The target is a putative glyoxylase. The site addressed here consists of a β-strand available for backbone pairing, flanked by loops, one of them rich in alanine, proline and glycine.

The target sequence is: MGIAGKMTASMIHHVSLGVRDLSLSGAFYDAALGALGLRRVFEDATAVGYGLTDGEDLLCLKLRPDAAPPGPGFHLAFAAPSRAAVDAFHRAALRVGGSDNGAPGLRPEYEENYYAAFLIDPDGHRIEAVSKGPSD

The starting design, a minibinder of 77 residues, is: SRVYSLEEVLDLFRLFMAIVNDSIESNPDATGDYLEFETRYFSLVVDGREVSAESGDLEYVIRDEDDFLAFLEDLAQ

Co-folded model of the target and the binder:
Amino acid sequence: MGIAGKMTASMIHHVSLGVRDLSLSGAFYDAALGALGLRRVFEDATAVGYGLTDGEDLLCLKLRPDAAPPGPGFHLAFAAPSRAAVDAFHRAALRVGGSDNGAPGLRPEYEENYYAAFLIDPDGHRIEAVSKGPSD
Amino acid sequence: SRVYSLEEVLDLFRLFMAIVNDSIESNPDATGDYLEFETRYFSLVVDGREVSAESGDLEYVIRDEDDFLAFLEDLAQ
């Protein structure tokens, strides 16, 4: 999955995830993605979309009352504008139903300046925020 | 806005199926899986345990790579 995995990931416009409770997951993702500068860009009774521009979502939560989490080999990583945003992503989400899956910090074994935090959402989805810039 | 080769598109399909299979192995009793990867040209979706490929009005149930290749051939028309 090395080089081919990176190229295939770049083809993706957006991702949709199943969630058991839109209100609960909406609160979680409002906090987590809000720290990264994303906001709700559409919503209805069965879906909530997050992005930068109205009608152009990068992540969609779709209501599935019996949703199961993906296996341990999958997670979504979101670009963070700064290391402070990574810290805020982790801190904010823990207050609204998220679980810690790796505290903010450098991961030099991945890449120089790779600064990331990891969370598990209310449905068990693994998510990450990462900044690849130099120190703030 | 780069045109992707067949090999690159098949790699995406194989990645998607690997994720689906990992989910099934990790949650064998689950019936509510949902994941969608949307590209510029098509989407791959799992809903429950059924995988499909979609583009506009075109939709195929995908059981294996041959089904996906048939979808791509139809899409290219």

All structures and binding effects described here are computed, not measured.

In the starting model, the binder's first strand pairs with the target strand running from His13 to Gly18, through the backbones of binder Tyr34, Glu36 and Glu38. The binder's first helix lies against target Met11, Ile12 and Phe74 and, with the loop that follows it, reaches the target loop from Ala68 to Gly73. Each step alters the running best, initially this design, and is judged against it.

The first substitution, glutamate 38 to tyrosine, seems to hurt predicted binding severely. Binder Glu38 makes backbone hydrogen bonds with target His13 and His14 and rests against His14. The variant yields no reliable model of the complex, so its contacts cannot be read. A bulky, rigid ring may fit poorly at this end of the strand pairing. The starting design remains the running best.

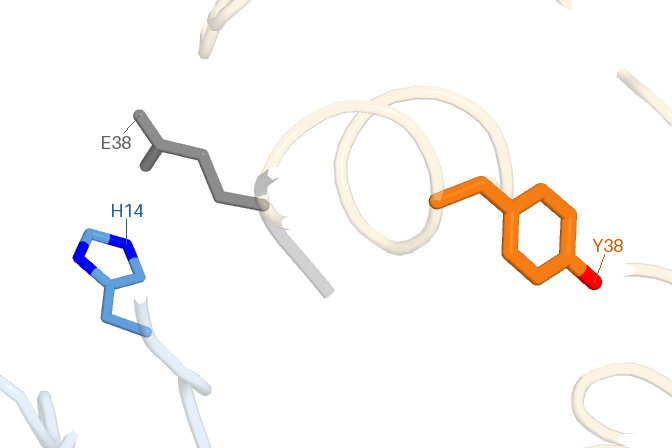
Glutamate 38 to tyrosine, overlaid on the earlier pose, with the old side chain gray, the new one orange and target His14 blue. Here and below, any dashes link polar atoms that lie close in one sampled model; the description keeps to bonds found in a majority of the models.

With aspartate 22 changed to glutamate and threonine 39 to serine, the interface is predicted to bind worse. In the binder's helix, Glu22 keeps the aspartate's hydrogen bond to the backbone of target Gly73 and touches Pro72 as well as Gly71. Binder Ser39 stays against target Met11 and adds a backbone hydrogen bond to His13, while packing on that histidine passes from binder Arg40 to Glu38. These contacts do not explain the decline, and neither substitution is kept.

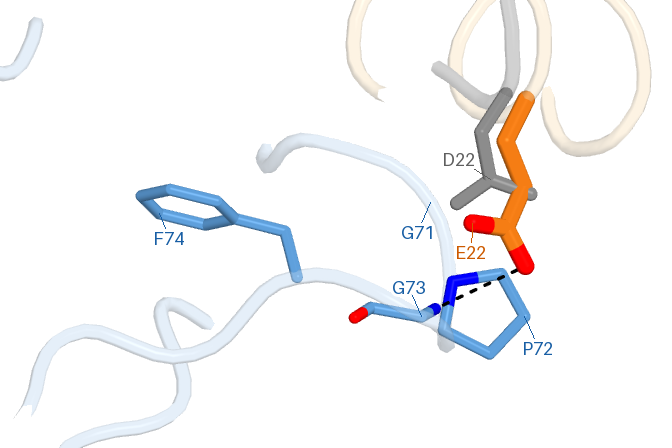
Aspartate 22 to glutamate, beside target Gly71, Pro72, Gly73 and Phe74.

For the variant combining leucine 12 to valine with tyrosine 34 to histidine, predicted affinity falls sharply. Binder Leu12 normally covers target Met11 and Ile12, while binder Tyr34 lies across target Ser16, Gly18, Lys62 and Arg64. The variant cannot be placed on the target with confidence. Both replacements are smaller and might loosen the packing, but their effects cannot be separated. The pair is discarded.

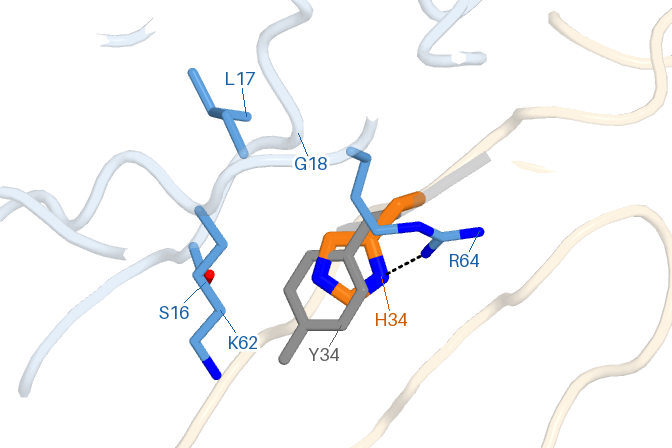
Tyrosine 34 to histidine, with target Ser16 to Gly18, Lys62 and Arg64.

The tyrosine 34 to phenylalanine form of the binder is expected to grip the target about as tightly as the running best. The ring meets the same target residues, although the hydrogen bond to Lys62 goes with the hydroxyl, and the backbone bond to Gly18 also drops out of the model. This suggests that ring packing matters more here than the hydroxyl. With nothing gained, tyrosine stays.

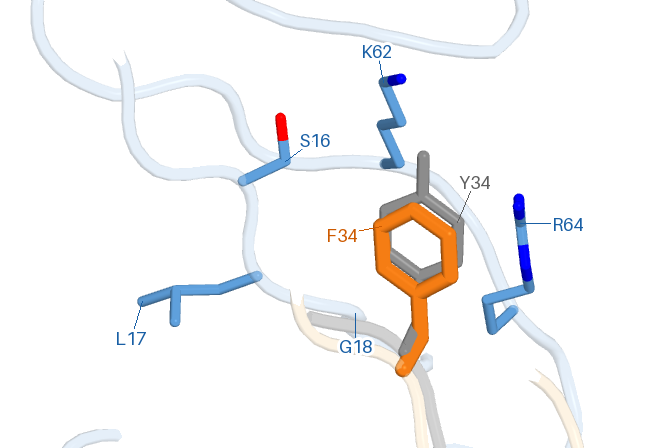
Tyrosine 34 to phenylalanine, with target Ser16 to Gly18, Lys62 and Arg64.

The binder is next changed by valine 9 to isoleucine and glutamate 54 to arginine, and what follows is an enhancement of computed binding. Position 9, in the first helix, only grazes target Met11 with either side chain, and position 54, in the third strand, has no lasting contact before or after. The contacts therefore leave the gain unexplained. Extra hydrophobic bulk or a less negative binder could contribute, but neither substitution can be credited alone. Both enter the running best.

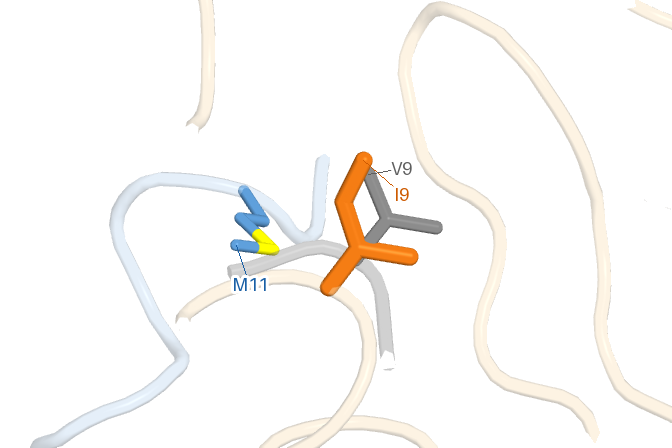
Valine 9 to isoleucine, near target Met11.

Changing asparagine 27 to leucine appears to hurt binding in the model. Asn27, in the loop after the binder's first helix, sits against target Ala68 and hydrogen bonds to the backbone of Pro69. Leucine is similar in size but has no amide, and it merely brushes Pro69. Loss of both the polar link and the packing probably accounts for the result, and asparagine is retained.

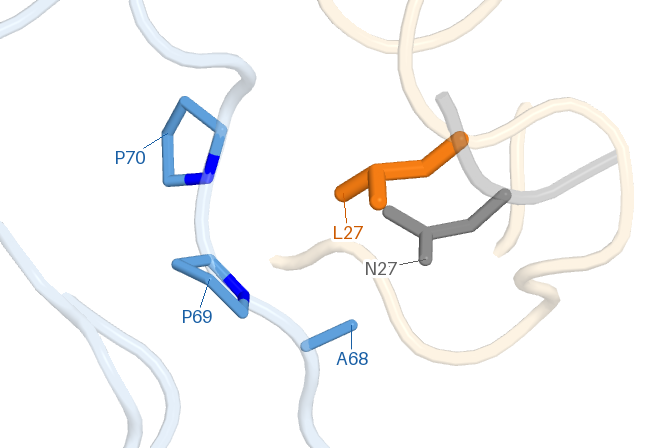
Asparagine 27 to leucine, beside target Ala68, Pro69 and Pro70.

For the phenylalanine 37 to alanine variant, the modelled interface binds far worse. From the binder's first strand, Phe37 reaches into a hydrophobic cluster formed by target Ile12, Val15 and Phe74. Alanine leaves only a methyl group and makes glancing contact with target Ile12 and His14. Backbone pairing apparently cannot make up for leaving this cluster uncovered. Phenylalanine stays.

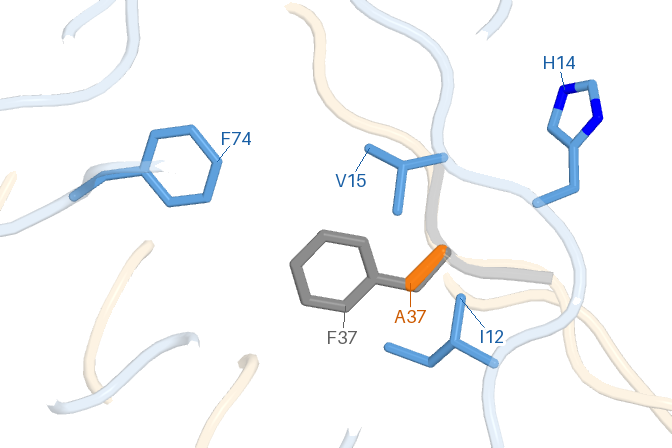
Phenylalanine 37 to alanine, among target Ile12, His14, Val15 and Phe74.

Predicted affinity for the glutamate 38 to lysine variant goes up. Lysine preserves the backbone hydrogen bonds to target His13 and His14 and the packing against His14, while the salt bridge from binder Glu36 to target Lys62 is lost. No new contact explains the gain, which may reflect a more favorable charge balance. Lysine, like glutamate and unlike tyrosine, is slender and flexible, which may be why it fits. Lys38 joins Ile9 and Arg54 in the running best.

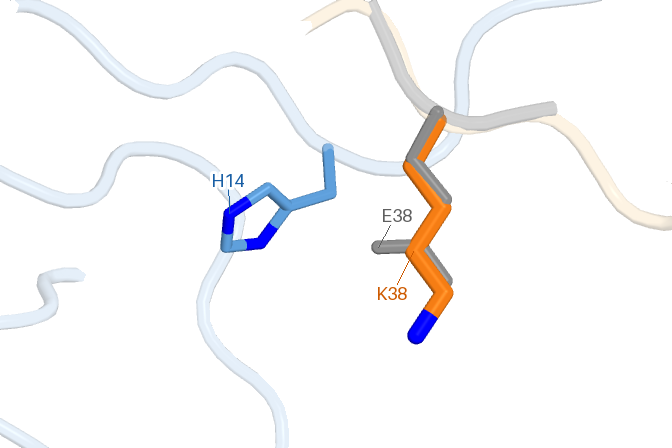
Glutamate 38 to lysine, beside target His14.

When aspartate 22 is changed to tyrosine, a large impairment of predicted binding follows. In the running best, Asp22 nestles against target Gly71 and Pro72 and hydrogen bonds to the backbone of Gly73. No dependable complex emerges with tyrosine. A short carboxylate is well suited to accepting a bond from a backbone amide, and a large ring probably cannot do the same job in that space. The substitution is dropped.

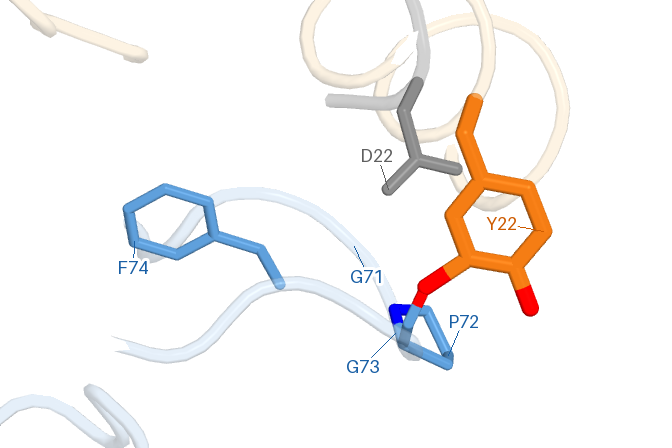
Aspartate 22 to tyrosine, with the target loop from Gly71 to Phe74.

The form carrying tyrosine 4 to glutamate and threonine 31 to serine is predicted to grip the target less tightly. Near the binder's amino terminus, Glu4 still touches target Met11 but lacks the tyrosine's hydrogen bond to the backbone of Ser10. Binder loop position 31 remains at the fringe of target Asp66. Elsewhere, binder Ser23 and Gly32 gain contacts with target Pro70 and Ala68, respectively, and binder Asp22 leaves target Pro72. Loss of the tyrosine is a plausible cause, though it is not isolated, and neither change is carried forward.

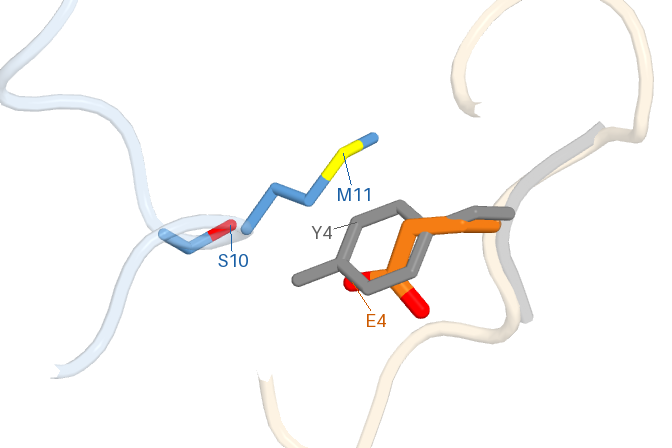
Tyrosine 4 to glutamate, near target Ser10 and Met11.

Together, glutamate 36 to phenylalanine and arginine 40 to tyrosine seem to do great harm to computed binding. Binder Glu36 engages target Ser16 through backbone pairing, a further hydrogen bond and packing, and binder Arg40 leans on target His13 from the loop beyond the strand. The variant has no trustworthy bound arrangement. Aromatic rings may suit these polar partners poorly, but either substitution could be responsible. The running best is unchanged.

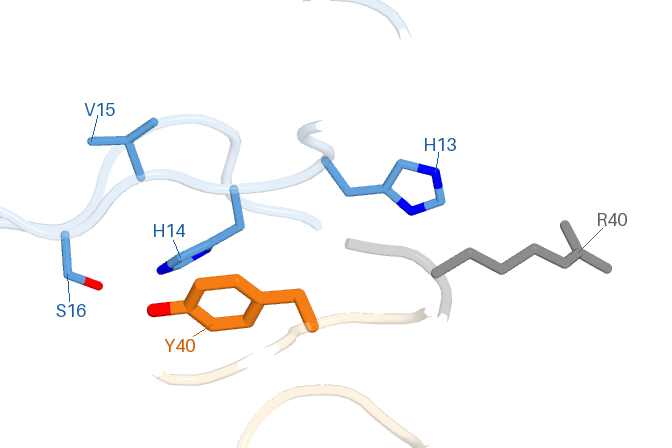
Arginine 40 to tyrosine, overlaid on the earlier pose, with target His13 to Ser16.

With leucine 12 changed to threonine and asparagine 27 to tryptophan, the interface is expected to bind much worse. Binder Thr12 still meets target Met11 and Ile12 but not Thr8, which leucine reaches in the running best. Binder Trp27 spreads over target Pro69, Pro70 and Gly71 and bonds to the backbone of Pro70 instead of Pro69. The salt bridge to target Lys62 returns, but binder Tyr34 loses its backbone bond to target Gly18, and binder Asp22 its contact with target Pro72. A polar residue on a hydrophobic patch, or a bulky ring disturbing its neighbors, could be the cause. Both are set aside.

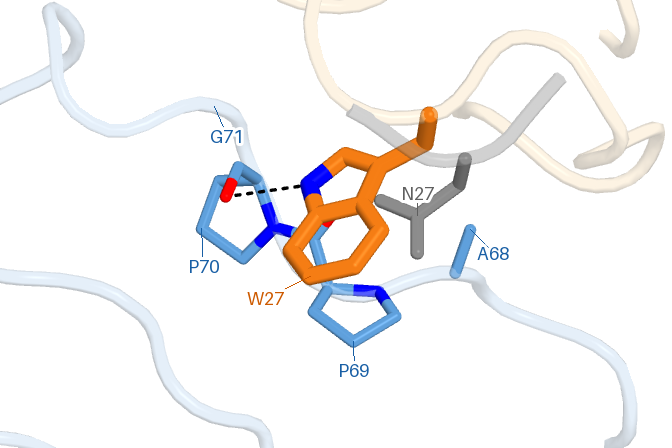
Asparagine 27 to tryptophan, with the target loop from Ala68 to Gly71.

Predicted affinity for the aspartate 22 to serine variant drops steeply. Serine loses the hydrogen bond to target Gly73 and scarcely reaches Gly71 and Pro72, and binder Leu15 also loses contact with target Ile3. Since a small polar residue fares badly as well as a large aromatic one, the position seems to need the particular reach and charge of aspartate, which is kept.

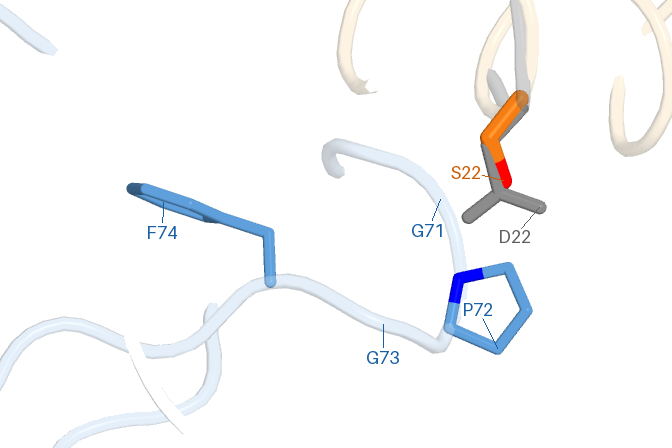
Aspartate 22 to serine, with the target loop from Gly71 to Phe74.

The binder is then changed by aspartate 33 to phenylalanine, and a large enhancement of predicted binding follows. Asp33, in the loop just before the binder's first strand, hardly meets target Ala68, whereas phenylalanine lies against both Ala68 and Pro69. Binder Gly32 gains a backbone hydrogen bond with target Ala68, and binder Ser23 contacts target Pro70 and bonds to the backbone of Gly71. In exchange, binder Asp22 no longer packs against target Gly71 and Pro72, nor binder Leu15 against target Ile3. Alanine and proline offer nonpolar surfaces that probably suit a ring much better than a carboxylate. Phe33 enters the running best.

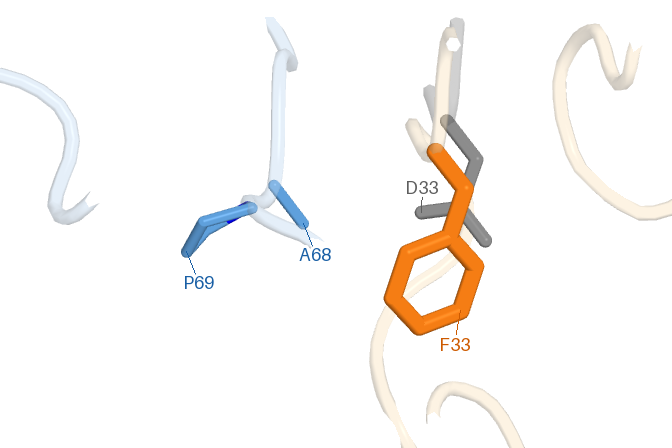
Aspartate 33 to phenylalanine, beside target Ala68 and Pro69.

The form with isoleucine 19 to tryptophan and aspartate 22 to valine is modelled as gripping the target far less tightly. Binder Ile19 normally rests on target Phe74, and binder Asp22 bonds to target Gly73, but neither replacement holds a stable contact. The binder shifts on the target, separating its Phe33 from target Pro69 and its Phe37 from target Phe74. Earlier steps suggest that losing aspartate could suffice, so the effect of tryptophan remains unknown. Neither is adopted.

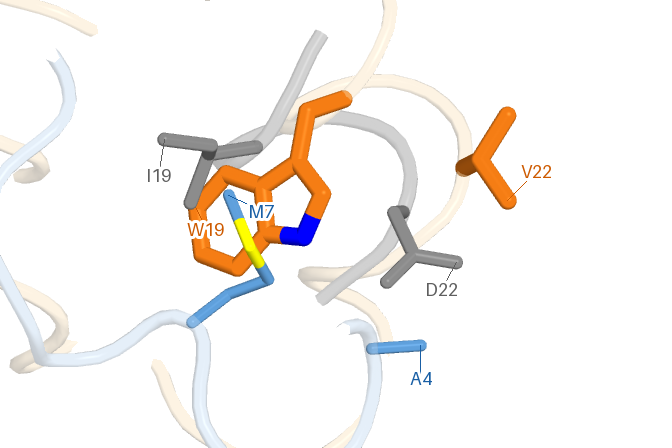
Isoleucine 19 to tryptophan and aspartate 22 to valine, with the earlier binder overlaid on the new pose near target Ala4 and Met7.

Pairing aspartate 22 to threonine with alanine 30 to arginine seems to hurt predicted binding badly. The step removes the carboxylate that bonds to target Gly73 and puts a long, charged side chain at a binder loop position that only skims target Ala68. No reliable placement is found. The result agrees with the other replacements of Asp22, although arginine may share the blame, and the running best stands.

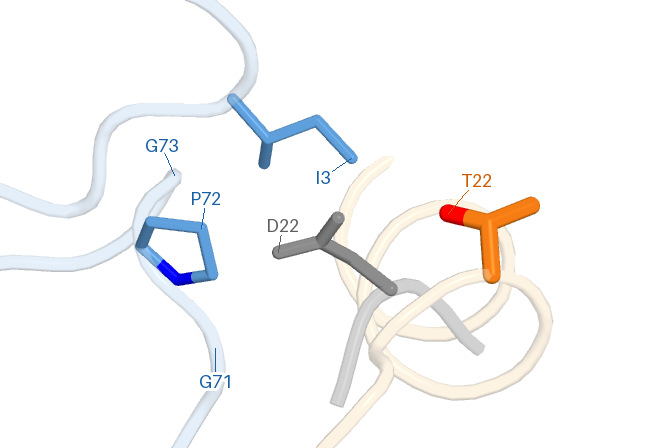
Aspartate 22 to threonine, overlaid on the earlier pose, with target Ile3, Gly71, Pro72 and Gly73.

The best design overall carries valine 9 to isoleucine, aspartate 33 to phenylalanine, glutamate 38 to lysine and glutamate 54 to arginine. Its interface is modelled with confidence, and it is predicted to bind far better than the starting design.

Its sequence is: SRVYSLEEILDLFRLFMAIVNDSIESNPDATGFYLEFKTRYFSLVVDGREVSARSGDLEYVIRDEDDFLAFLEDLAQ

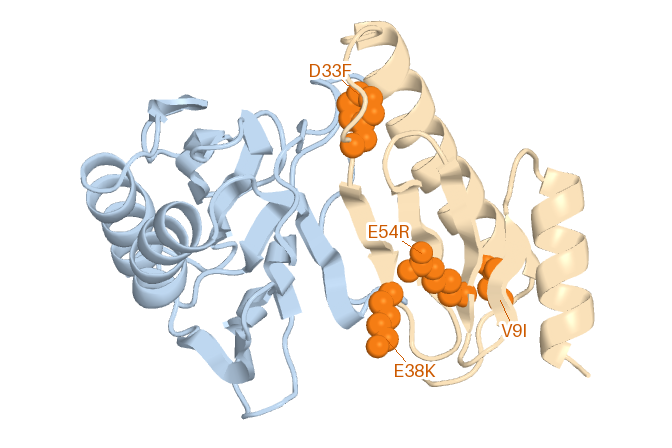
The whole final complex, with the target pale blue, the binder pale orange and the side chains that differ from the start as orange spheres.

For this target, the predictions favor a binder strand that pairs with target His13 to Gly18 through positions 34, 36 and 38, supported by hydrophobic packing. Binder position 37 calls for a large nonpolar side chain such as phenylalanine against target Ile12, Val15 and Phe74, with binder Leu12, Ile19 and Leu35 covering the same patch and nearby target Met11. Position 34 accepts tyrosine or phenylalanine, and position 38 prefers lysine to glutamate. Ile9 and Arg54 are favored as a pair, for reasons the contacts leave open.

Along the target's proline-rich loop, the predictions favor phenylalanine at binder position 33, asparagine over leucine at 27, and aspartate at 22, where every variant with a replacement fares worse, even the one with glutamate. They argue against shrinking Phe37 or placing tyrosine at 38. Less certainly, because the evidence comes from paired substitutions, they also discourage shortening Leu12, replacing Tyr4 with glutamate, and putting aromatic rings at binder positions 36 and 40.